The target is a type II toxin-antitoxin system VapC family toxin from Actinospica.

Target sequence: MSERKPIGLLDTRTLIDIEDIPDERLPIVSEVCAISMAELMMGVHMARDAADRSARITKLLTVGANFDPLPFGDKATNSFNALVGLTVAIGRNPKPRKNDLMIAATAVANGLPLYTANIDEFKGLESMLEVVEVRRR

Starting binder: SPLKEAVEYQKGRIEGMIKELSKYRSISKPALKSYTAALKKLKKEVDGITDLAKLERLSEEAKQNMAKARAEVEKGQLEDFKRKHGLN

Modelled complex:
């Protein structure tokens, strides 16, 4: 049996897809952050049609009932500053990555690994951030 | 052990929830006391757990209590706003 990490922060895509991910590939305790909640809320407004909007509302309500989102506080702000600095240093534009960097900053501030299917998005940040790949298989 | 580490983490999370509740306004004192008592009981039940399924269930209960408390605060804030500005 693979050893699961005790705690981890889920990125927004992992949170959206959580019901399709085997428990063994998730941490024992899953955390979500305020940025992911904001993205889910924005997604309700951006829904394509009424059926899509209804599904996004249902997801938002389910997540809200089952998670206590980690705030974006002073430690997260300081971590975000350092992550932006590192992003620029490795030649990447932080602007289109702002939400991903804020999610990563929340993970760093809380000492949590970040769970994502898109590890390439966080390449180069390994000195500050532990990233765990979520594989669907 | 990862499970023992997860238990200690969840105890800390519940303690943080209890501290956050103590700062809430626009929620009735009986409701606040009820949510606080529920969280204190859950923190105690999480302590020393070796059953992963039970830890997951108790952790979900704590998060659900906190979500309900926040919903009541949000509702109370709206009611306070309406009263302050003469709205119904």
């Amino acid at each position: 049996m693979s050893e699961r990490k005790p705690i981890g922060l889920l990125d927004t895509r992992t949170l959206i897809d959580i019901e399709d991910i085997p428990d063994e590939r998730l941490p024992i305790v899953s955390e979500v952050c305020a940025i992911s909640m904001a993205e889910l809320m924005m997604g309700v407004h951006m829904a394509r049609d009424a059926a899509d909007r209804s599904a996004r509302i249902t997801k938002l309500l389910t997540v809200g009932a089952n998670f206590d989102p980690l705030p974006f506080g002073d430690k997260a702000t300081n971590s975000f500053n350092a992550l932006v600095g590192l992003t620029v240093a490795i030649g990447r534009n932080p602007k289109p990555r702002k939400n991903d960097l804020m999610i990563a900053a929340t993970a760093v501030a809380n000492g949590l690994p970040l769970y994502t299917a898109n590890i390439d998005e966080f390449k180069g940040l390994e000195s500050m951030l532990e990233v765990v790949e979520v594989r669907r298989r | 052990s990862p499970l023992k580490e997860a238990v200690e983490y969840q105890k800390g999370r519940i303690e943080g929830m209890i501290k956050e509740l103590s700062k809430y306004r626009s929620i009735s004192k009986p409701a606040l006391k009820s949510y606080t008592a529920a969280l204190k009981k859950l923190k105690k039940e999480v302590d020393g757990i070796t059953d992963l399924a039970k830890l997951e269930r108790l952790s979900e209960e704590a998060k659900q209590n906190m979500a309900k408390a926040r919903a009541e605060v949000e509702k109370g804030q709206l009611e306070d706003f309406k009263r302050k500005h003469g709205l119904n």

All structures and binding effects described here come from prediction, with none measured at the bench.

The first variant is R13V, and computed binding goes down sharply. In the starting design, Arg13 on the binder's first helix forms salt bridges with the target's Glu31 and Asp68 and hydrogen-bonds to the backbone of Asp68. Valine is short and uncharged and can make none of these bonds, which probably explains why the variant cannot be placed reliably on the target.

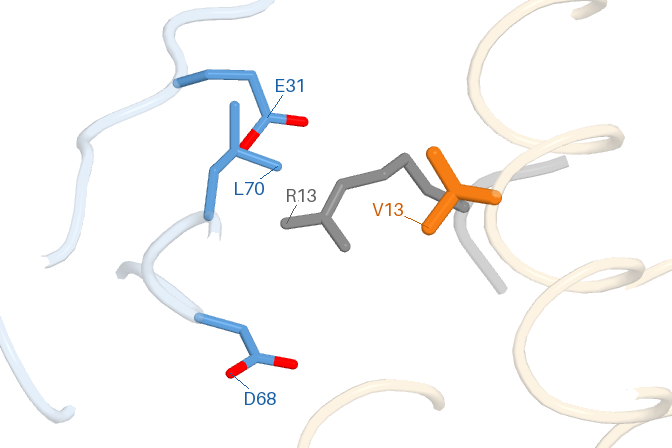
R13V beside target Glu31, Asp68 and Leu70, with the old side chain in gray, the new one in orange and target residues in blue. Here and below, any dashes link polar atoms that lie close in one sampled model; a bond that most other predictions lack is treated as absent in the text.

With R70K, on the binder's third helix, computed binding goes up. Arginine and lysine both form a salt bridge with the target's Asp68, so the contacts do not explain the gain. This variant becomes the running best.

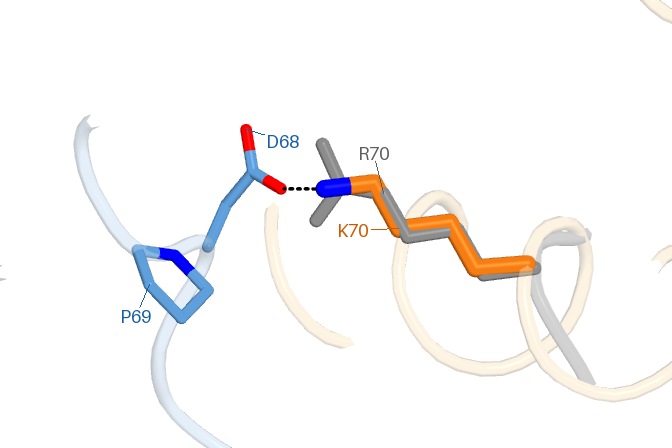
R70K with target Asp68 and Pro69.

E56W sends computed binding steeply down. Glu56, on the binder's third helix, only grazes the target's Arg4 and Ile28, yet with tryptophan there no dependable binding arrangement emerges. Losing a negative charge near Arg4 may matter, and the bulky ring may fit poorly.

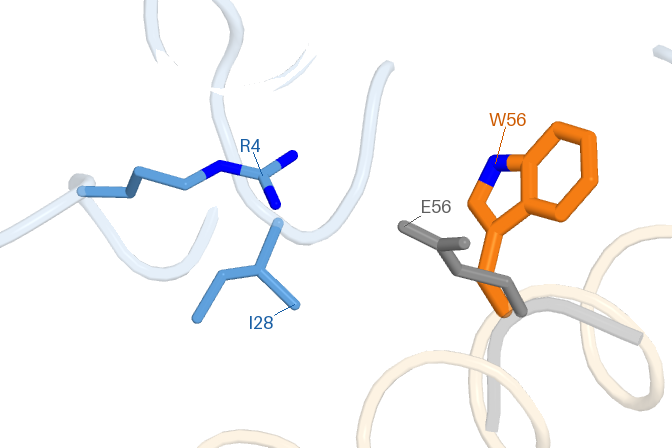
E56W with target Arg4 and Ile28, the variant laid onto the earlier design's pose.

L3A leaves computed binding about level. Leu3, early in the binder's first helix, brushes the target's Ile28, while alanine makes no lasting contact. Nearby packing rearranges, but this leucine appears to contribute little. The running best is unchanged.

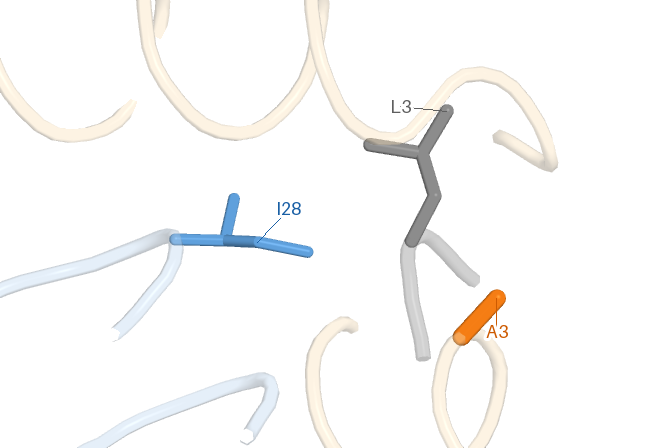
L3A near target Ile28.

Computed binding goes down with K63F. Lys63, on the binder's third helix, hydrogen-bonds to the backbone of the target's Ser30 and rests against Asn66 and Phe67. Phenylalanine keeps that packing and adds contact with Asp68, but cannot donate the hydrogen bond. A positive, polar tip seems more useful here than extra nonpolar surface.

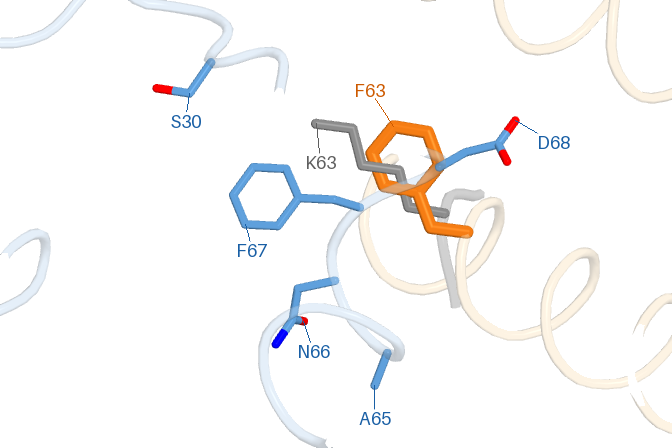
K63F among target Ser30, Ala65, Asn66, Phe67 and Asp68.

A67M also takes computed binding down. Ala67, on the binder's third helix, lightly touches the target's Gly64 and Ala65. Methionine only skims Gly64, and the binder's Met17 loses its packing against target Asp68. The longer side chain gains no packing and may keep the two surfaces from settling together.

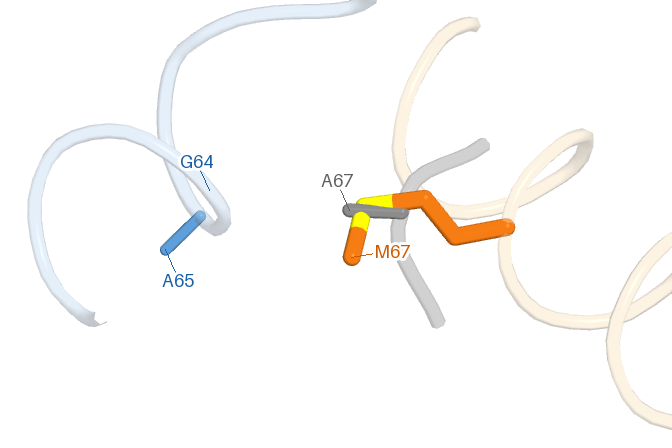
A67M opposite target Gly64 and Ala65.

For G16D+E60K, computed binding goes up. Neither position, on the binder's first and third helices respectively, holds a steady target contact before or after. Elsewhere, the binder's Ala6, Tyr9 and Arg13 gain packing against target Ile7, Leu112 and Leu70 respectively, while some contacts with Pro6, Ile28 and Val29 fade. Replacing glycine could stiffen the helix, and lysine could suit the target's acidic residues, but neither change can be credited separately. Both enter the running best.

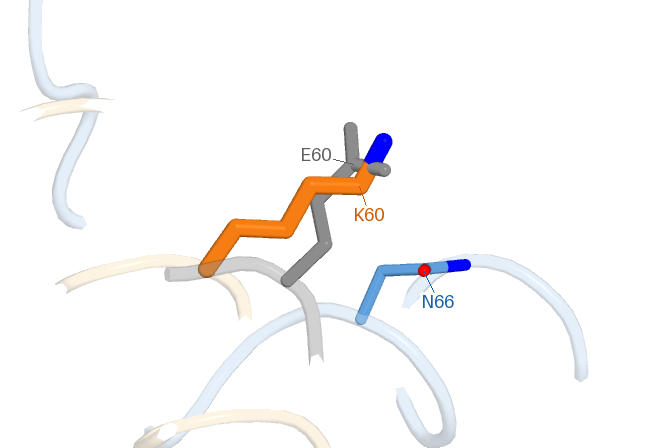
E60K near target Asn66.

With Y9H, computed binding goes down. Tyr9, on the binder's first helix, lies against the target's Ile7, Glu31 and Leu112 and hydrogen-bonds to Glu31. Histidine retains a hydrogen bond and the contacts with Ile7 and Leu112, but no longer packs against Glu31. Its smaller, more polar ring probably fills this largely hydrophobic site less well.

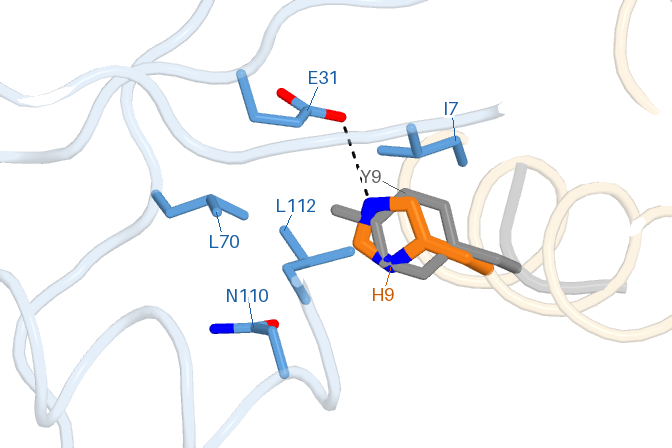
Y9H among target Ile7, Glu31, Leu70, Asn110 and Leu112.

Computed binding goes down for A67K. In the running best, the binder's Ala67 sits against the target's Ala65, whereas lysine makes only glancing contact with Gly64 and Ala65. Packing along the binder's first helix also shifts. Since long side chains fare worse whether charged or nonpolar, size is the likelier problem.

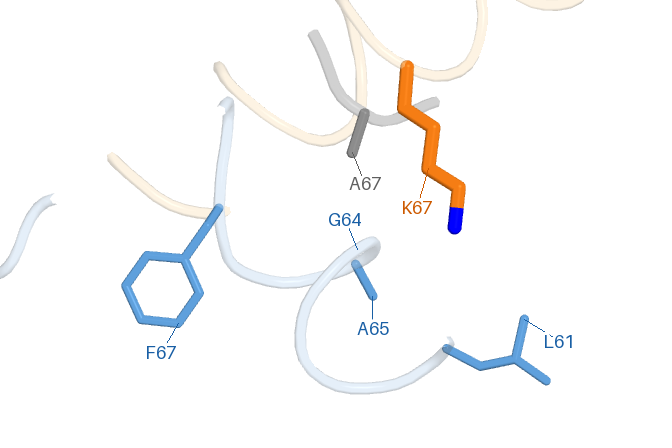
A67K with target Leu61, Gly64, Ala65 and Phe67.

Y9F holds computed binding roughly steady. Phenylalanine gives up tyrosine's hydrogen bond to the target's Glu31, but keeps the packing against Ile7, Glu31 and Leu112 and adds Asn110. The binder's Gln10 now hydrogen-bonds to Glu31, while its Arg13 loses the salt bridge to that residue. Set beside the histidine variant, this suggests that a large, hydrophobic ring matters more than its hydrogen bond. The running best keeps tyrosine.

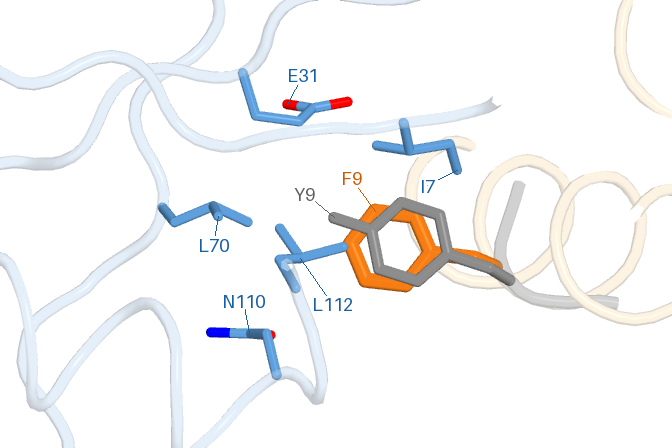
Y9F among target Ile7, Glu31, Leu70, Asn110 and Leu112.

E56M brings computed binding down. The binder's Glu56 now packs against the target's Ile28, while methionine only brushes Arg4, Asp23 and Ile28. Both nonpolar replacements at this position lose ground, so bulk alone is an unlikely explanation. The negative charge near the target's Arg4 may be what they lack.

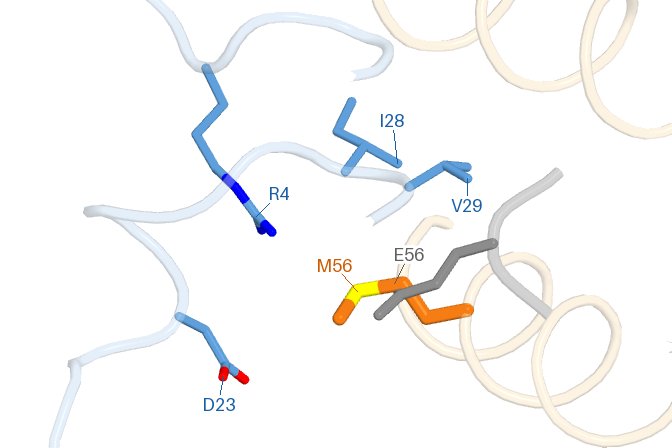
E56M with target Arg4, Asp23, Ile28 and Val29.

Under M66H, computed binding goes down. Met66, on the binder's third helix, packs against the target's Asp68. Histidine hydrogen-bonds to it instead, but the binder shifts on the target, and contacts with target Ile7, Val29 and Leu112 are lost as others form. The new bond apparently does not make up for the altered fit.

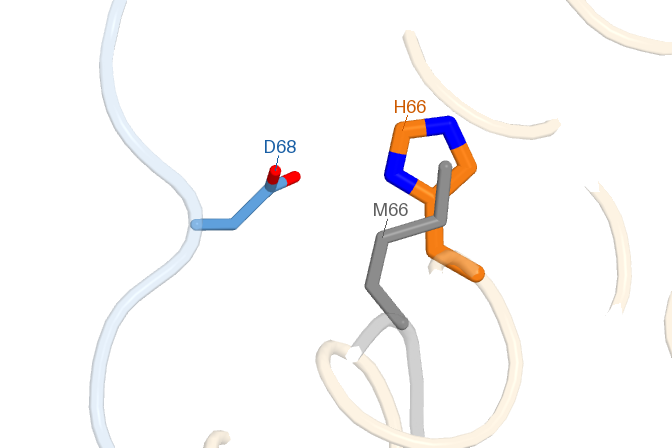
M66H beside target Asp68.

Computed binding goes down with R13Q. The binder's Arg13 bridges the target's Glu31 and Asp68, bonds to the Asp68 backbone and leans on Leu70. Glutamine makes only faint contact with Glu31 and Leu70. It costs less than valine did in the starting design, but polarity alone seems insufficient: this acidic site appears to need arginine's reach and charge.

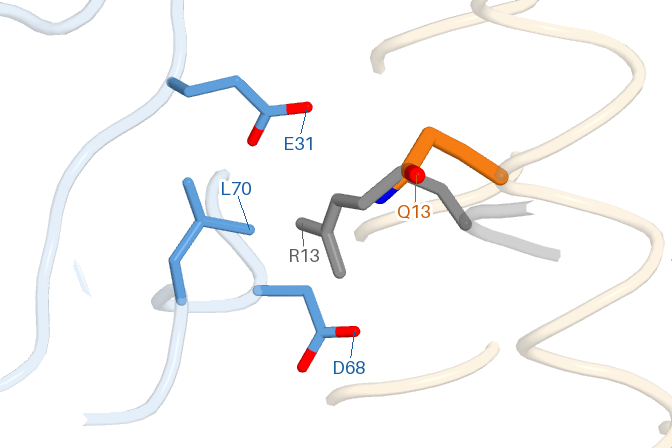
R13Q with target Glu31, Asp68 and Leu70.

L55F moves computed binding up. Leu55, on the binder's third helix, packs against the target's Val29, and phenylalanine covers both Val29 and Ile28. The binder's first helix also gains contacts with target Glu3, Pro6 and Ile28 while giving up others. The broader ring plausibly makes better use of this hydrophobic patch, and the variant becomes the running best.

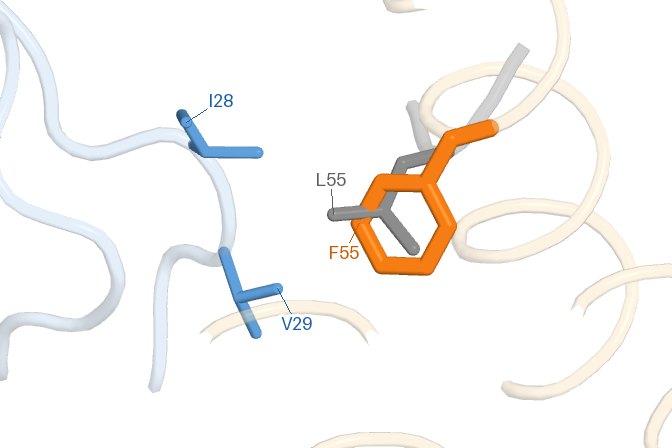
L55F against target Ile28 and Val29, with the old binder laid onto the new pose.

With F55T, computed binding goes down. Threonine loses the ring's contact with the target's Val29 and scarcely reaches Ile28. The binder's Lys63 gains a salt bridge with target Glu31, but this does not offset the loss. Threonine, leucine and phenylalanine together suggest that this position rewards hydrophobic bulk.

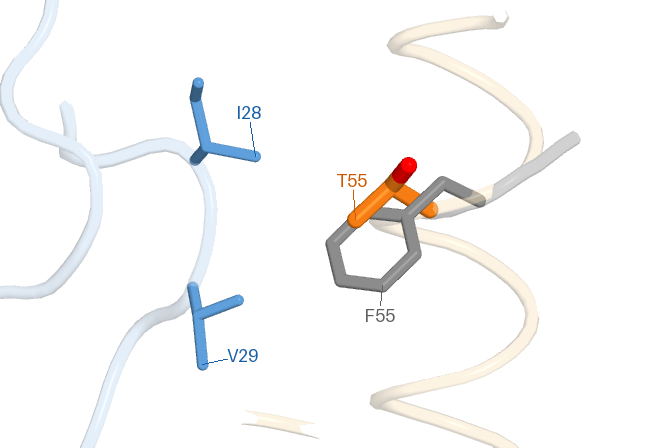
F55T with target Ile28 and Val29.

Q64L sends computed binding down. Gln64, on the binder's third helix, packs against the target's Asn66 and hydrogen-bonds to it. Leucine cannot make that bond and merely grazes Ala65, and the binder's Met17 and Lys63 lose packing against target Asp68 and Phe67 respectively. The amide probably helps hold the binder against this target loop and the helix before it.

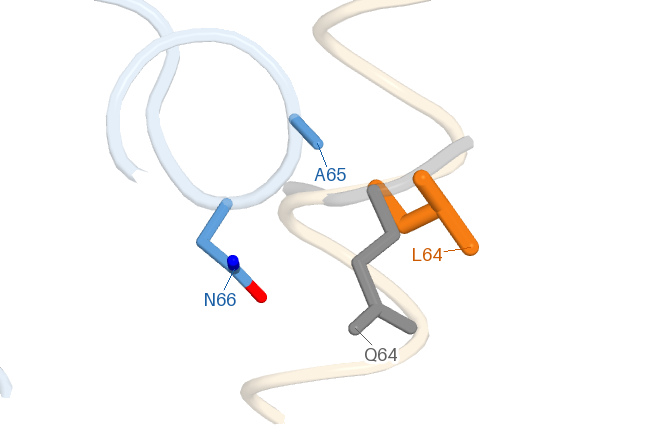
Q64L beside target Ala65 and Asn66.

For E5I, computed binding is essentially unchanged. Glutamate and isoleucine at this position on the binder's first helix both pack against the target's Pro6, so the contact seems indifferent to charge. The running best keeps glutamate.

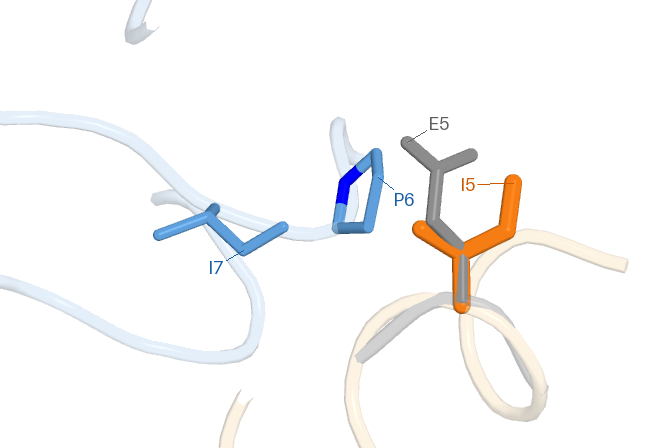
E5I near target Pro6 and Ile7.

The best design overall carries G16D+L55F+E60K+R70K. Its computed binding is far above that of the starting design, and its interface is predicted with confidence.

Final binder: SPLKEAVEYQKGRIEDMIKELSKYRSISKPALKSYTAALKKLKKEVDGITDLAKFERLSKEAKQNMAKAKAEVEKGQLEDFKRKHGLN

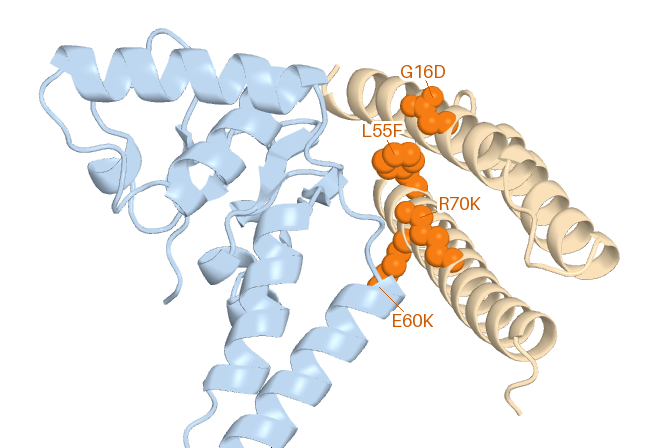
The whole final complex, with the target in pale blue, the binder in pale orange and side chains that differ from the start as orange spheres.

The predictions favor a binder that meets the target's acidic Glu31 and Asp68 with positive charge: arginine at binder position 13, reaching both, and lysine at 70, paired with Asp68. They also favor large hydrophobic rings, with tyrosine or phenylalanine at binder position 9 against target Ile7 and its neighbours, and phenylalanine at 55 across target Ile28 and Val29.

Along the rest of the binder's third helix, the predictions prefer Glu56, which in the final design forms a salt bridge with target Arg4, along with Lys63 bonding to the target's Ser30 backbone and Gln64 bonding to target Asn66. Flexible Met66 suits the packing against target Asp68, and small Ala67 suits the close approach to target Ala65. Binder positions 3 and 5 tolerate the changes tried, while Asp16 and Lys60 are supported only as a pair.

The changes to avoid, by these predictions, are removing the charge at binder position 13, putting smaller polar residues at 9 or 55, making 56, 63 or 64 nonpolar, placing histidine at 66, and lengthening the side chain at 67.